User: The target is a four helix bundle protein from a Planctomycetota bacterium, possibly just one domain of it, and the binder is a nanobody.

Target sequence: MASDGFRGLMVWQRSMDAAELVHSLSRSFPKDELYGMVSQLRRASTSVPMNIAEGYKRRRYKKDYVKFLIMAHGSEAEMETALELCVRFKYVDAERGSKLIAEYDEIGRMLSSLIDKIDGA

Starting design: QVQLQESGGGLVQAGGSLRLSCAASGYTSGITYMGWYRQAPGKEREFVAAITRSGIPAYADSVKGRFTISRDNAKNTVYLQMNSLKPEDTAVYYCAAKKIGRLDEDYWGQGTQVTVSS

How does the nanobody sit?

Reply: Mostly along one helix. Counting sequentially along each chain, without antibody numbering, the binder's framework residues Tyr37 and Phe47 cover target Glu95, and its Asp61 forms a salt bridge with target Lys90. In CDR1, Tyr33 lies against target Ser98, Lys99 and Ala102. CDR2 reaches target Ala102, Asp105, Glu106 and Arg109, while CDR3 meets target Arg14, Lys99 and Glu106.

All structures and outcomes here are computed, and none has been checked by experiment.

User: Each step changes the incumbent, the best design so far. What does Thr52→Ile do in the binder's CDR2?

Reply: It is expected to hurt. Thr52 rests against target Ala102, and with isoleucine the model cannot place the binder reliably. A nonpolar side chain looks reasonable beside alanine, so the contacts offer no explanation.

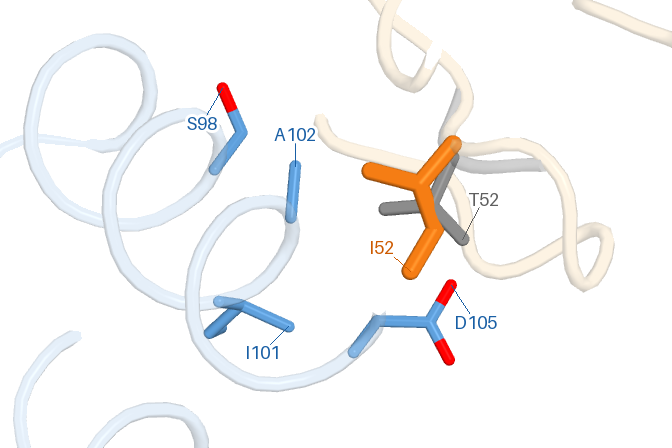
Thr52→Ile overlaid on the earlier pose near target Ile101 and Ala102, with the old side chain gray, the new one orange and target residues blue. Dashes in these pictures mark polar contacts in a single prediction; the description keeps to bonds found in a majority of the models.

User: And Ser54→Gly, in the same loop?

Reply: The design is less likely to bind, by the model. Ser54 hydrogen bonds to target Asp105 and Arg109, whereas the glycine variant has no dependable pose. Losing the hydroxyl and loosening the loop could both contribute.

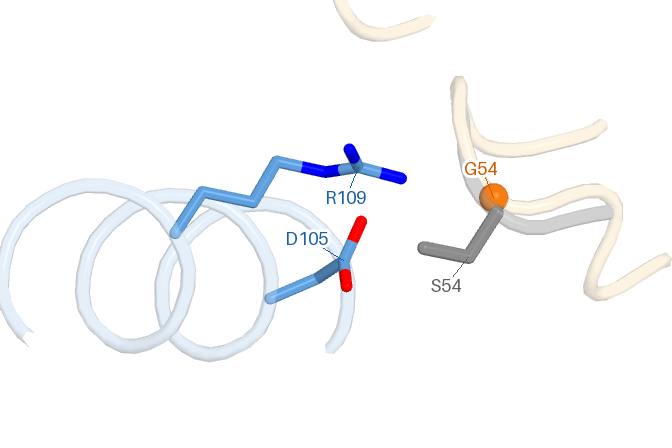
Ser54→Gly beside target Asp105 and Arg109.

User: What about Thr32→Asp in CDR1?

Reply: That is predicted to be harmful. Thr32 leans on target Glu106, so aspartate would bring two negative charges together. Repulsion may be why no clear binding position emerges.

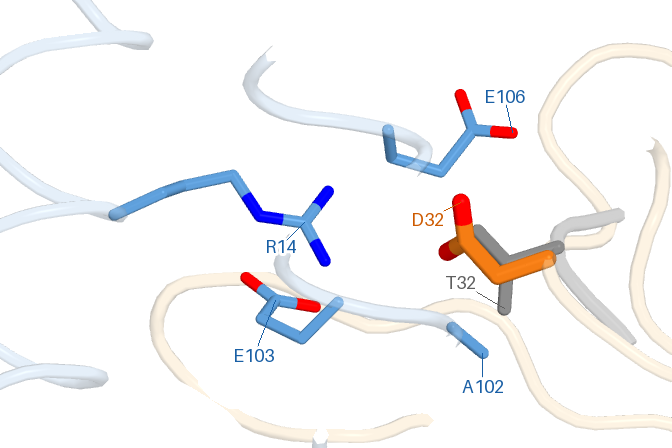
Thr32→Asp overlaid on the earlier pose near target Glu103 and Glu106.

User: How does Thr52→Phe + Ile100→Thr fare?

Reply: The pair is expected to hurt. It puts a large ring where Thr52 meets target Ala102 and shrinks the CDR3 side chain lying against target Arg14 and Glu106. The pose becomes uncertain, and either change could be responsible.

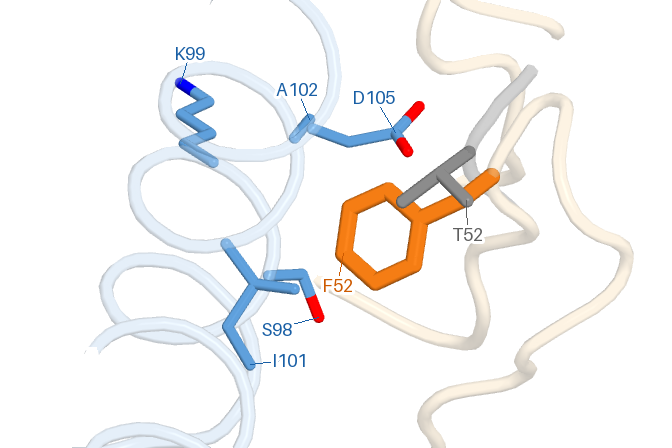
Thr52→Phe near target Ser98, Ile101 and Ala102.

User: What happens with Tyr33→Arg?

Reply: By the model, binding becomes less likely. The binder's tyrosine spreads across target Ser98, Lys99 and Ala102. Arginine gives up that ring and brings positive charge near the target's lysine, plausible reasons why the variant finds no convincing fit.

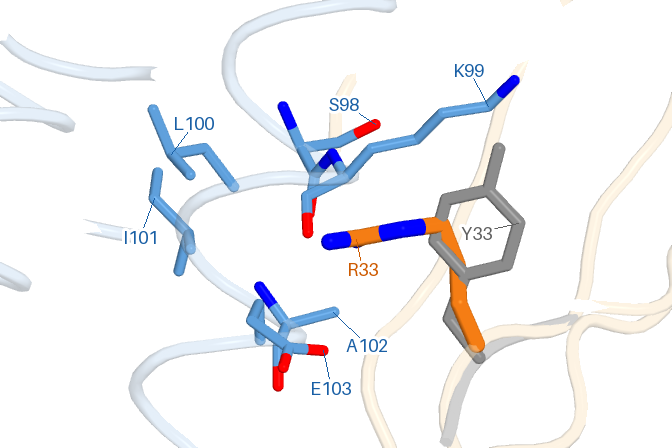
Tyr33→Arg overlaid on the earlier pose near target Ser98, Lys99 and Ala102.

User: And Ile100→Ser + Glu105→Asp, both in CDR3?

Reply: Together they are expected to help, and this becomes the incumbent. The pose shifts. Where Ile100 pressed against target Arg14 and Glu106, serine only grazes target Arg14 and Glu103. The binder's Glu105 had no lasting contact, but its Asp105 forms a salt bridge with target Lys99, despite sitting near the like-charged target Glu95. That bridge may contribute, though neither change is tested alone.

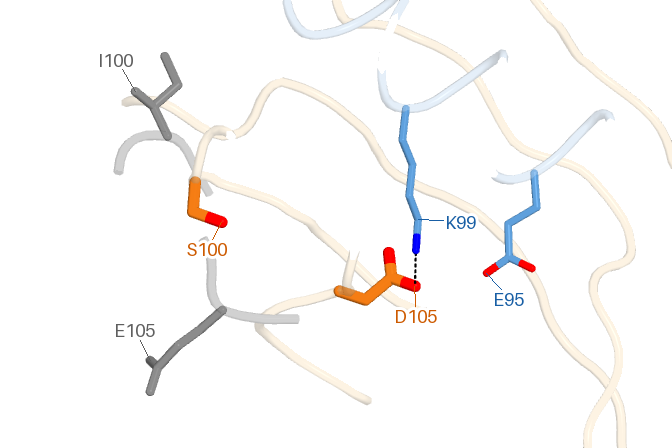
Ile100→Ser + Glu105→Asp near target Glu95 and Lys99, with the old binder overlaid on the new pose.

User: What does Ser100→Tyr do from there?

Reply: It is predicted to be very harmful. Serine has only light contact with target Arg14 and Glu103, and with tyrosine the model loses any trustworthy pose. This long, rigid side chain may be hard to accommodate here.

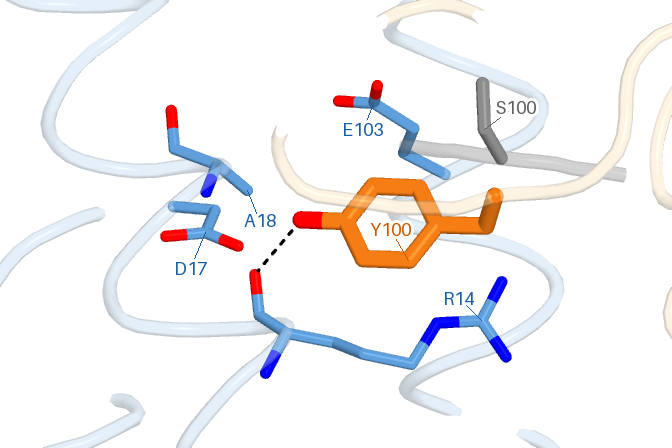
Ser100→Tyr near target Arg14, Asp17 and Glu103.

User: What about the binder's Lys98→Met?

Reply: This design is more likely to bind, by the model, and takes over as incumbent. Both side chains lie against target Lys99, but methionine does so without a positive charge, which probably relieves repulsion. The rest of CDR3 also gains: Ser100 hydrogen bonds to target Arg14, the Gly101 backbone bonds to target Glu103, and Leu103 reaches target Leu21.

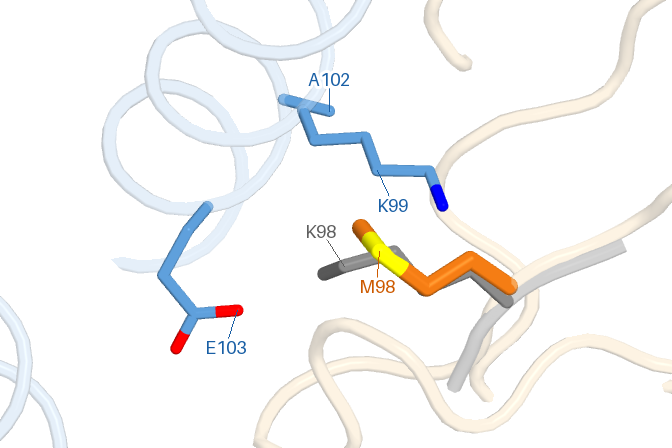
Lys98→Met beside target Lys99, Ala102 and Glu103.

User: And Leu103→Asn, further along that loop?

Reply: It is expected to hurt. Leucine nestles against target Leu21 and Lys99, whereas asparagine merely brushes target Arg109 in a different pose. A polar amide seems a poor substitute against a leucine and the carbon chain of a lysine.

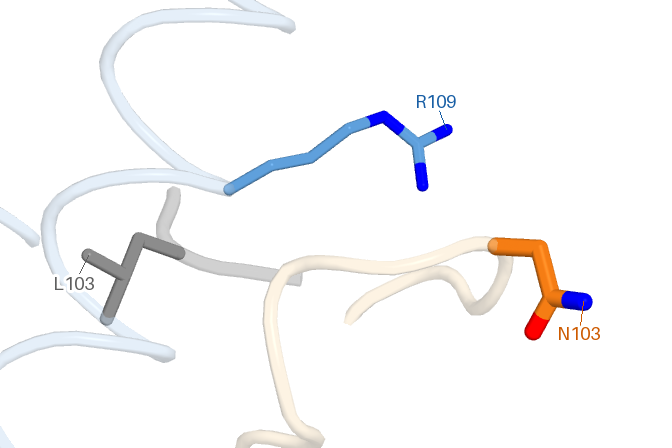
Leu103→Asn near target Arg109, with the old binder overlaid on the new pose.

User: What does Thr52→Ile do on the present incumbent?

Reply: Here it is predicted to be helpful, and it is carried forward. Threonine touches target Ala102, while isoleucine covers target Ile101 as well, a good nonpolar match. There are costs: the binder's Tyr33 loses target Ala102, its Ile56 loses target Ile101, its Ser54 loses a backbone hydrogen bond to target Asp105, and its Lys64 nears the like-charged target Lys90. The same change was expected to hurt the starting design, so its value apparently depends on the CDR3 changes made since.

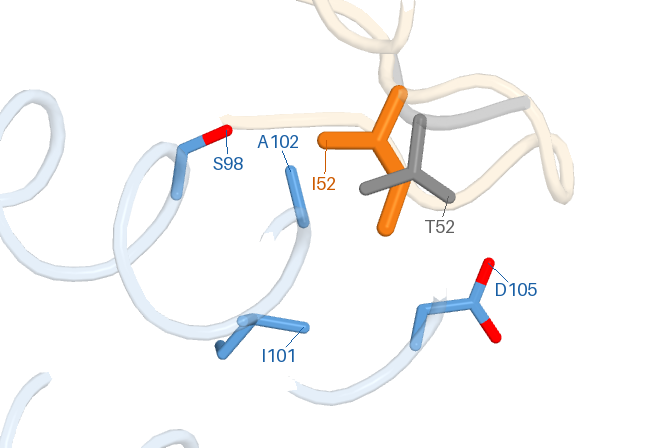
Thr52→Ile beside target Ile101 and Ala102.

User: How about Gly101→Tyr in CDR3?

Reply: It is predicted to be harmless but no real gain, so the incumbent stays. Tyrosine keeps the backbone hydrogen bond to target Glu103 and adds packing against target Leu21, Lys99, Leu100 and Glu103. The backbone of binder Lys99 also bonds to target Arg14. However, binder Ser100 loses its bond to that arginine and binder Leu103 leaves target Lys99, so gains and losses may cancel.

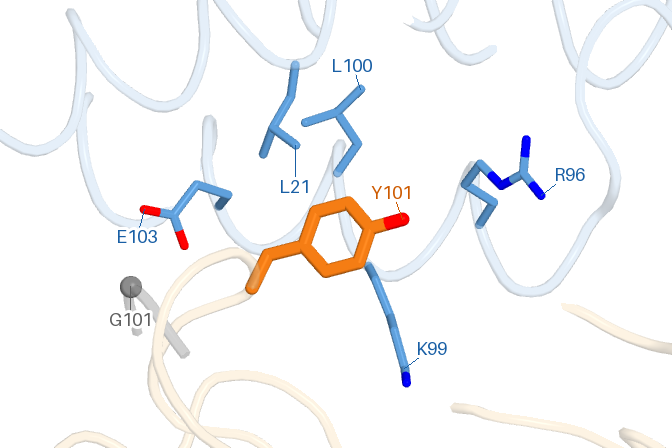
Gly101→Tyr near target Leu21, Leu100 and Glu103, with the old binder overlaid on the new pose.

User: And Ser54→Asn + Ala58→Ser in CDR2?

Reply: The model makes this pair less likely to bind. Asparagine presses on target Asp105, which Ser54 now only skims, and binder position 58 stays in faint contact with target Ala94 and Ser98. These small differences do not explain the decline.

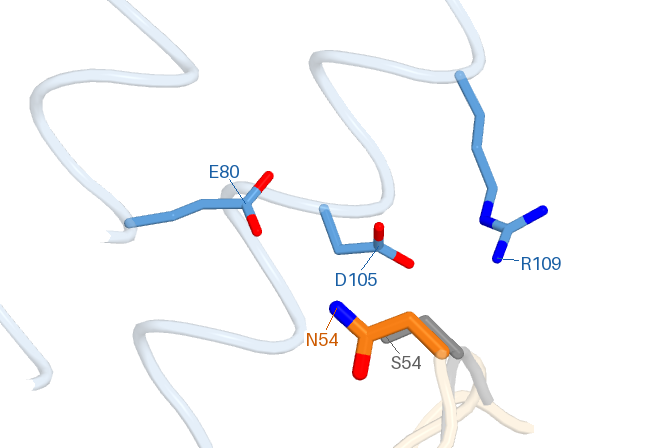
Ser54→Asn near target Glu80, Asp105 and Arg109.

User: What about Ala58→Ser + Lys99→Leu on the binder?

Reply: The pair is expected to make little difference, and the incumbent stands. Serine, like alanine, just reaches target Ala94 and Ser98. The binder's Lys99 grazes target Glu103, and leucine makes no consistent contact. Ser58 being tolerated here casts suspicion on Asn54 in the previous step, without proving it at fault.

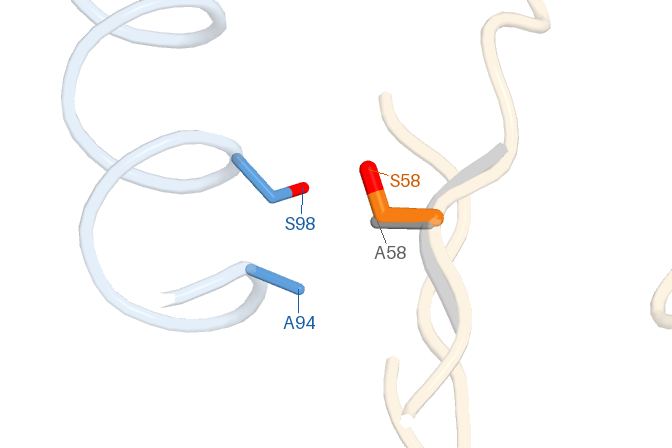
Ala58→Ser beside target Ala94 and Ser98.

User: What comes of Met98→Gln + Asp106→Ser?

Reply: They are expected to hurt badly. Both original residues engage target Lys99, Met98 by packing and Asp106 through a salt bridge. The variant sits differently, with its Gln98 against target His73 and its Ser106 just reaching target Ala77. Releasing the lysine is a likely cause, but the two effects cannot be separated.

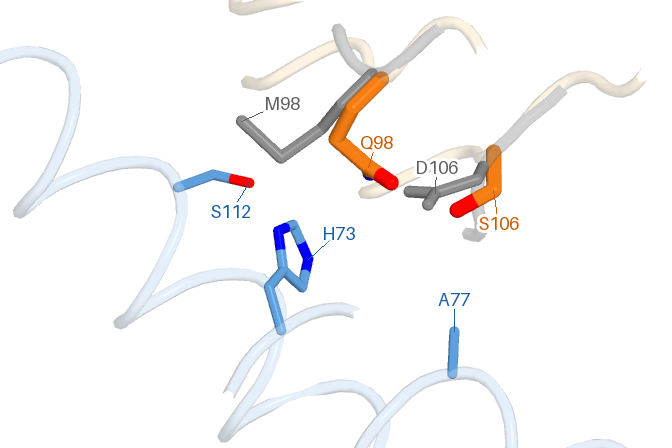
Met98→Gln + Asp106→Ser near target His73 and Ala77, with the old binder overlaid on the new pose.

User: And Ala50→Trp + Gly101→Leu?

Reply: Binding is far less likely, by the model, and no reliable pose remains. In the incumbent, CDR2's Ala50 lightly touches target Ser98 and the Gly101 backbone bonds to target Glu103. Since binder position 101 tolerates tyrosine, crowding by tryptophan is the more tempting explanation, though it is not tested alone.

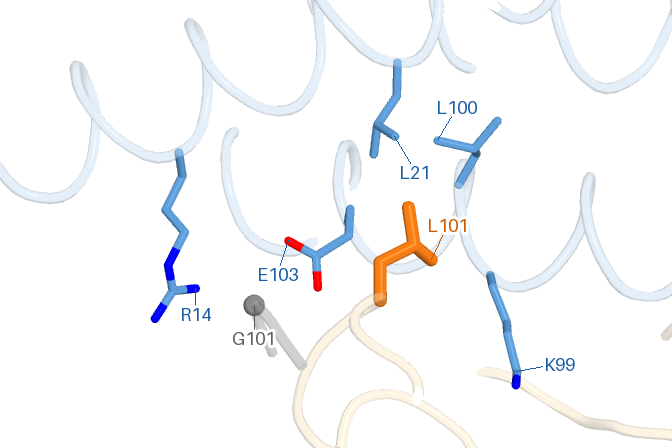
Gly101→Leu overlaid on the earlier pose near target Leu21, Lys99 and Glu103.

User: What does Ser100→His do?

Reply: It is predicted to be harmless, without displacing the incumbent. Serine bonds to target Arg14 and rests on target Glu106, while histidine holds no lasting contact. The binder also loses the Gly101 bond to target Glu103 and the Asp106 bridge to target Lys99, and its Asp105 nears the like-charged target Glu95. Perhaps in compensation, its Tyr37 bonds to target Lys99 and its Leu103 meets target Leu100. Evidently not every ring at this position behaves as tyrosine did.

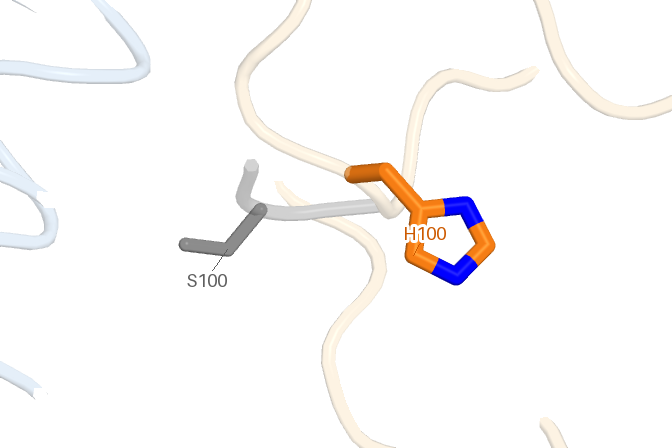
Ser100→His, with the old binder overlaid on the new pose and no target residue close enough to draw.

User: How does Ile52→Leu + Ser54→Asn fare?

Reply: The combination is predicted to be very harmful. Leucine keeps isoleucine's contacts with target Ile101 and Ala102 and adds target Ser98. Asparagine skims target Asp105, as serine does, and also target Arg109, while binder Tyr37 gains a hydrogen bond to target Lys99. Nothing here accounts for so large a drop, although Asn54 again appears in a losing pair.

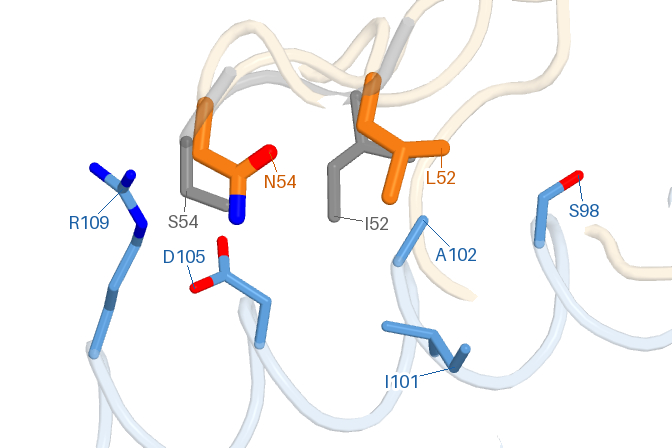
Ile52→Leu + Ser54→Asn near target Ile101, Ala102 and Asp105.

User: And Leu103→Ser?

Reply: That is expected to hurt a great deal. In this incumbent the binder's leucine lies against target Lys99 and Glu103, and serine is out of steady reach of the target. Together with the asparagine result, this suggests the position needs nonpolar bulk.

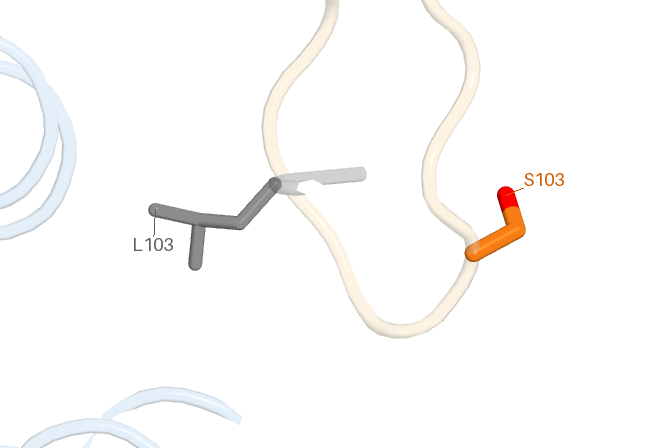
Leu103→Ser, with the old binder overlaid on the new pose and no target residue close enough to draw.

User: What about Tyr33→Phe?

Reply: By the model, it makes binding less likely. Both rings lie against target Ser98 and Lys99, and binder Tyr37 even gains a hydrogen bond to that lysine. Only a hydroxyl is removed, so it appears to matter, but the contacts do not show why.

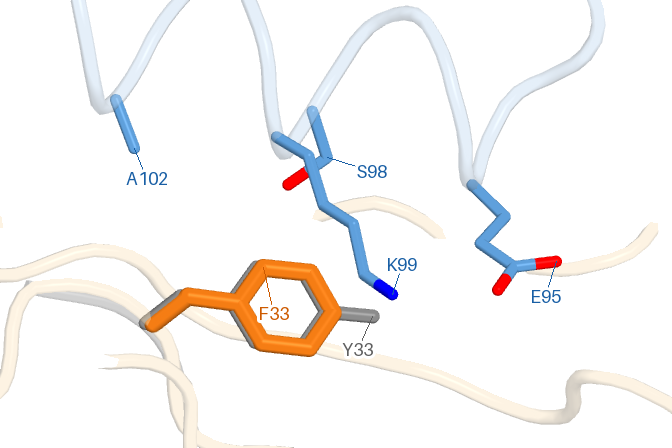
Tyr33→Phe near target Glu95, Ser98 and Lys99.

User: Which design comes out best overall?

Reply: The one carrying Thr52→Ile + Lys98→Met + Ile100→Ser + Glu105→Asp. By the model, it is far more likely to bind than the starting design, and its interface is predicted with confidence.

Final design: QVQLQESGGGLVQAGGSLRLSCAASGYTSGITYMGWYRQAPGKEREFVAAIIRSGIPAYADSVKGRFTISRDNAKNTVYLQMNSLKPEDTAVYYCAAMKSGRLDDDYWGQGTQVTVSS

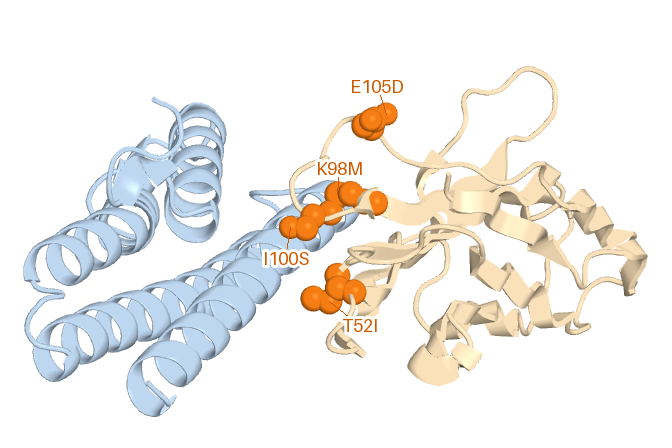
The whole final complex, with the target pale blue, the binder pale orange and the side chains that differ from the start as orange spheres.

User: So what does this target want from a binder?

Reply: The predictions favor surrounding target Lys99 with uncharged packing and a nearby acid: the binder's Tyr33, Met98 and Leu103 lie against it, and its Asp106 supplies the salt bridge. They also favor isoleucine at binder position 52, over target Ile101 and Ala102, though only once CDR3 has changed.

At the polar edges, small hydroxyl side chains suit the model: binder Thr32 by target Glu106, Ser54 by target Asp105, and Ser100 by target Arg14, where histidine also serves. Binder Gly101 bonds to target Glu103 through its backbone and can give way to tyrosine. In the framework, Tyr37 and Phe47 cover target Glu95 and Asp61 pairs with target Lys90, although no step tests them.

On the binder, the predictions argue against positive charge at 33 or 98, aspartate at 32, phenylalanine at 33, glycine at 54, tyrosine at 100 and small polar residues at 103. Trp50, Leu52, Asn54 and the joint loss of Met98 and Asp106 are also suspect, on evidence from paired changes only.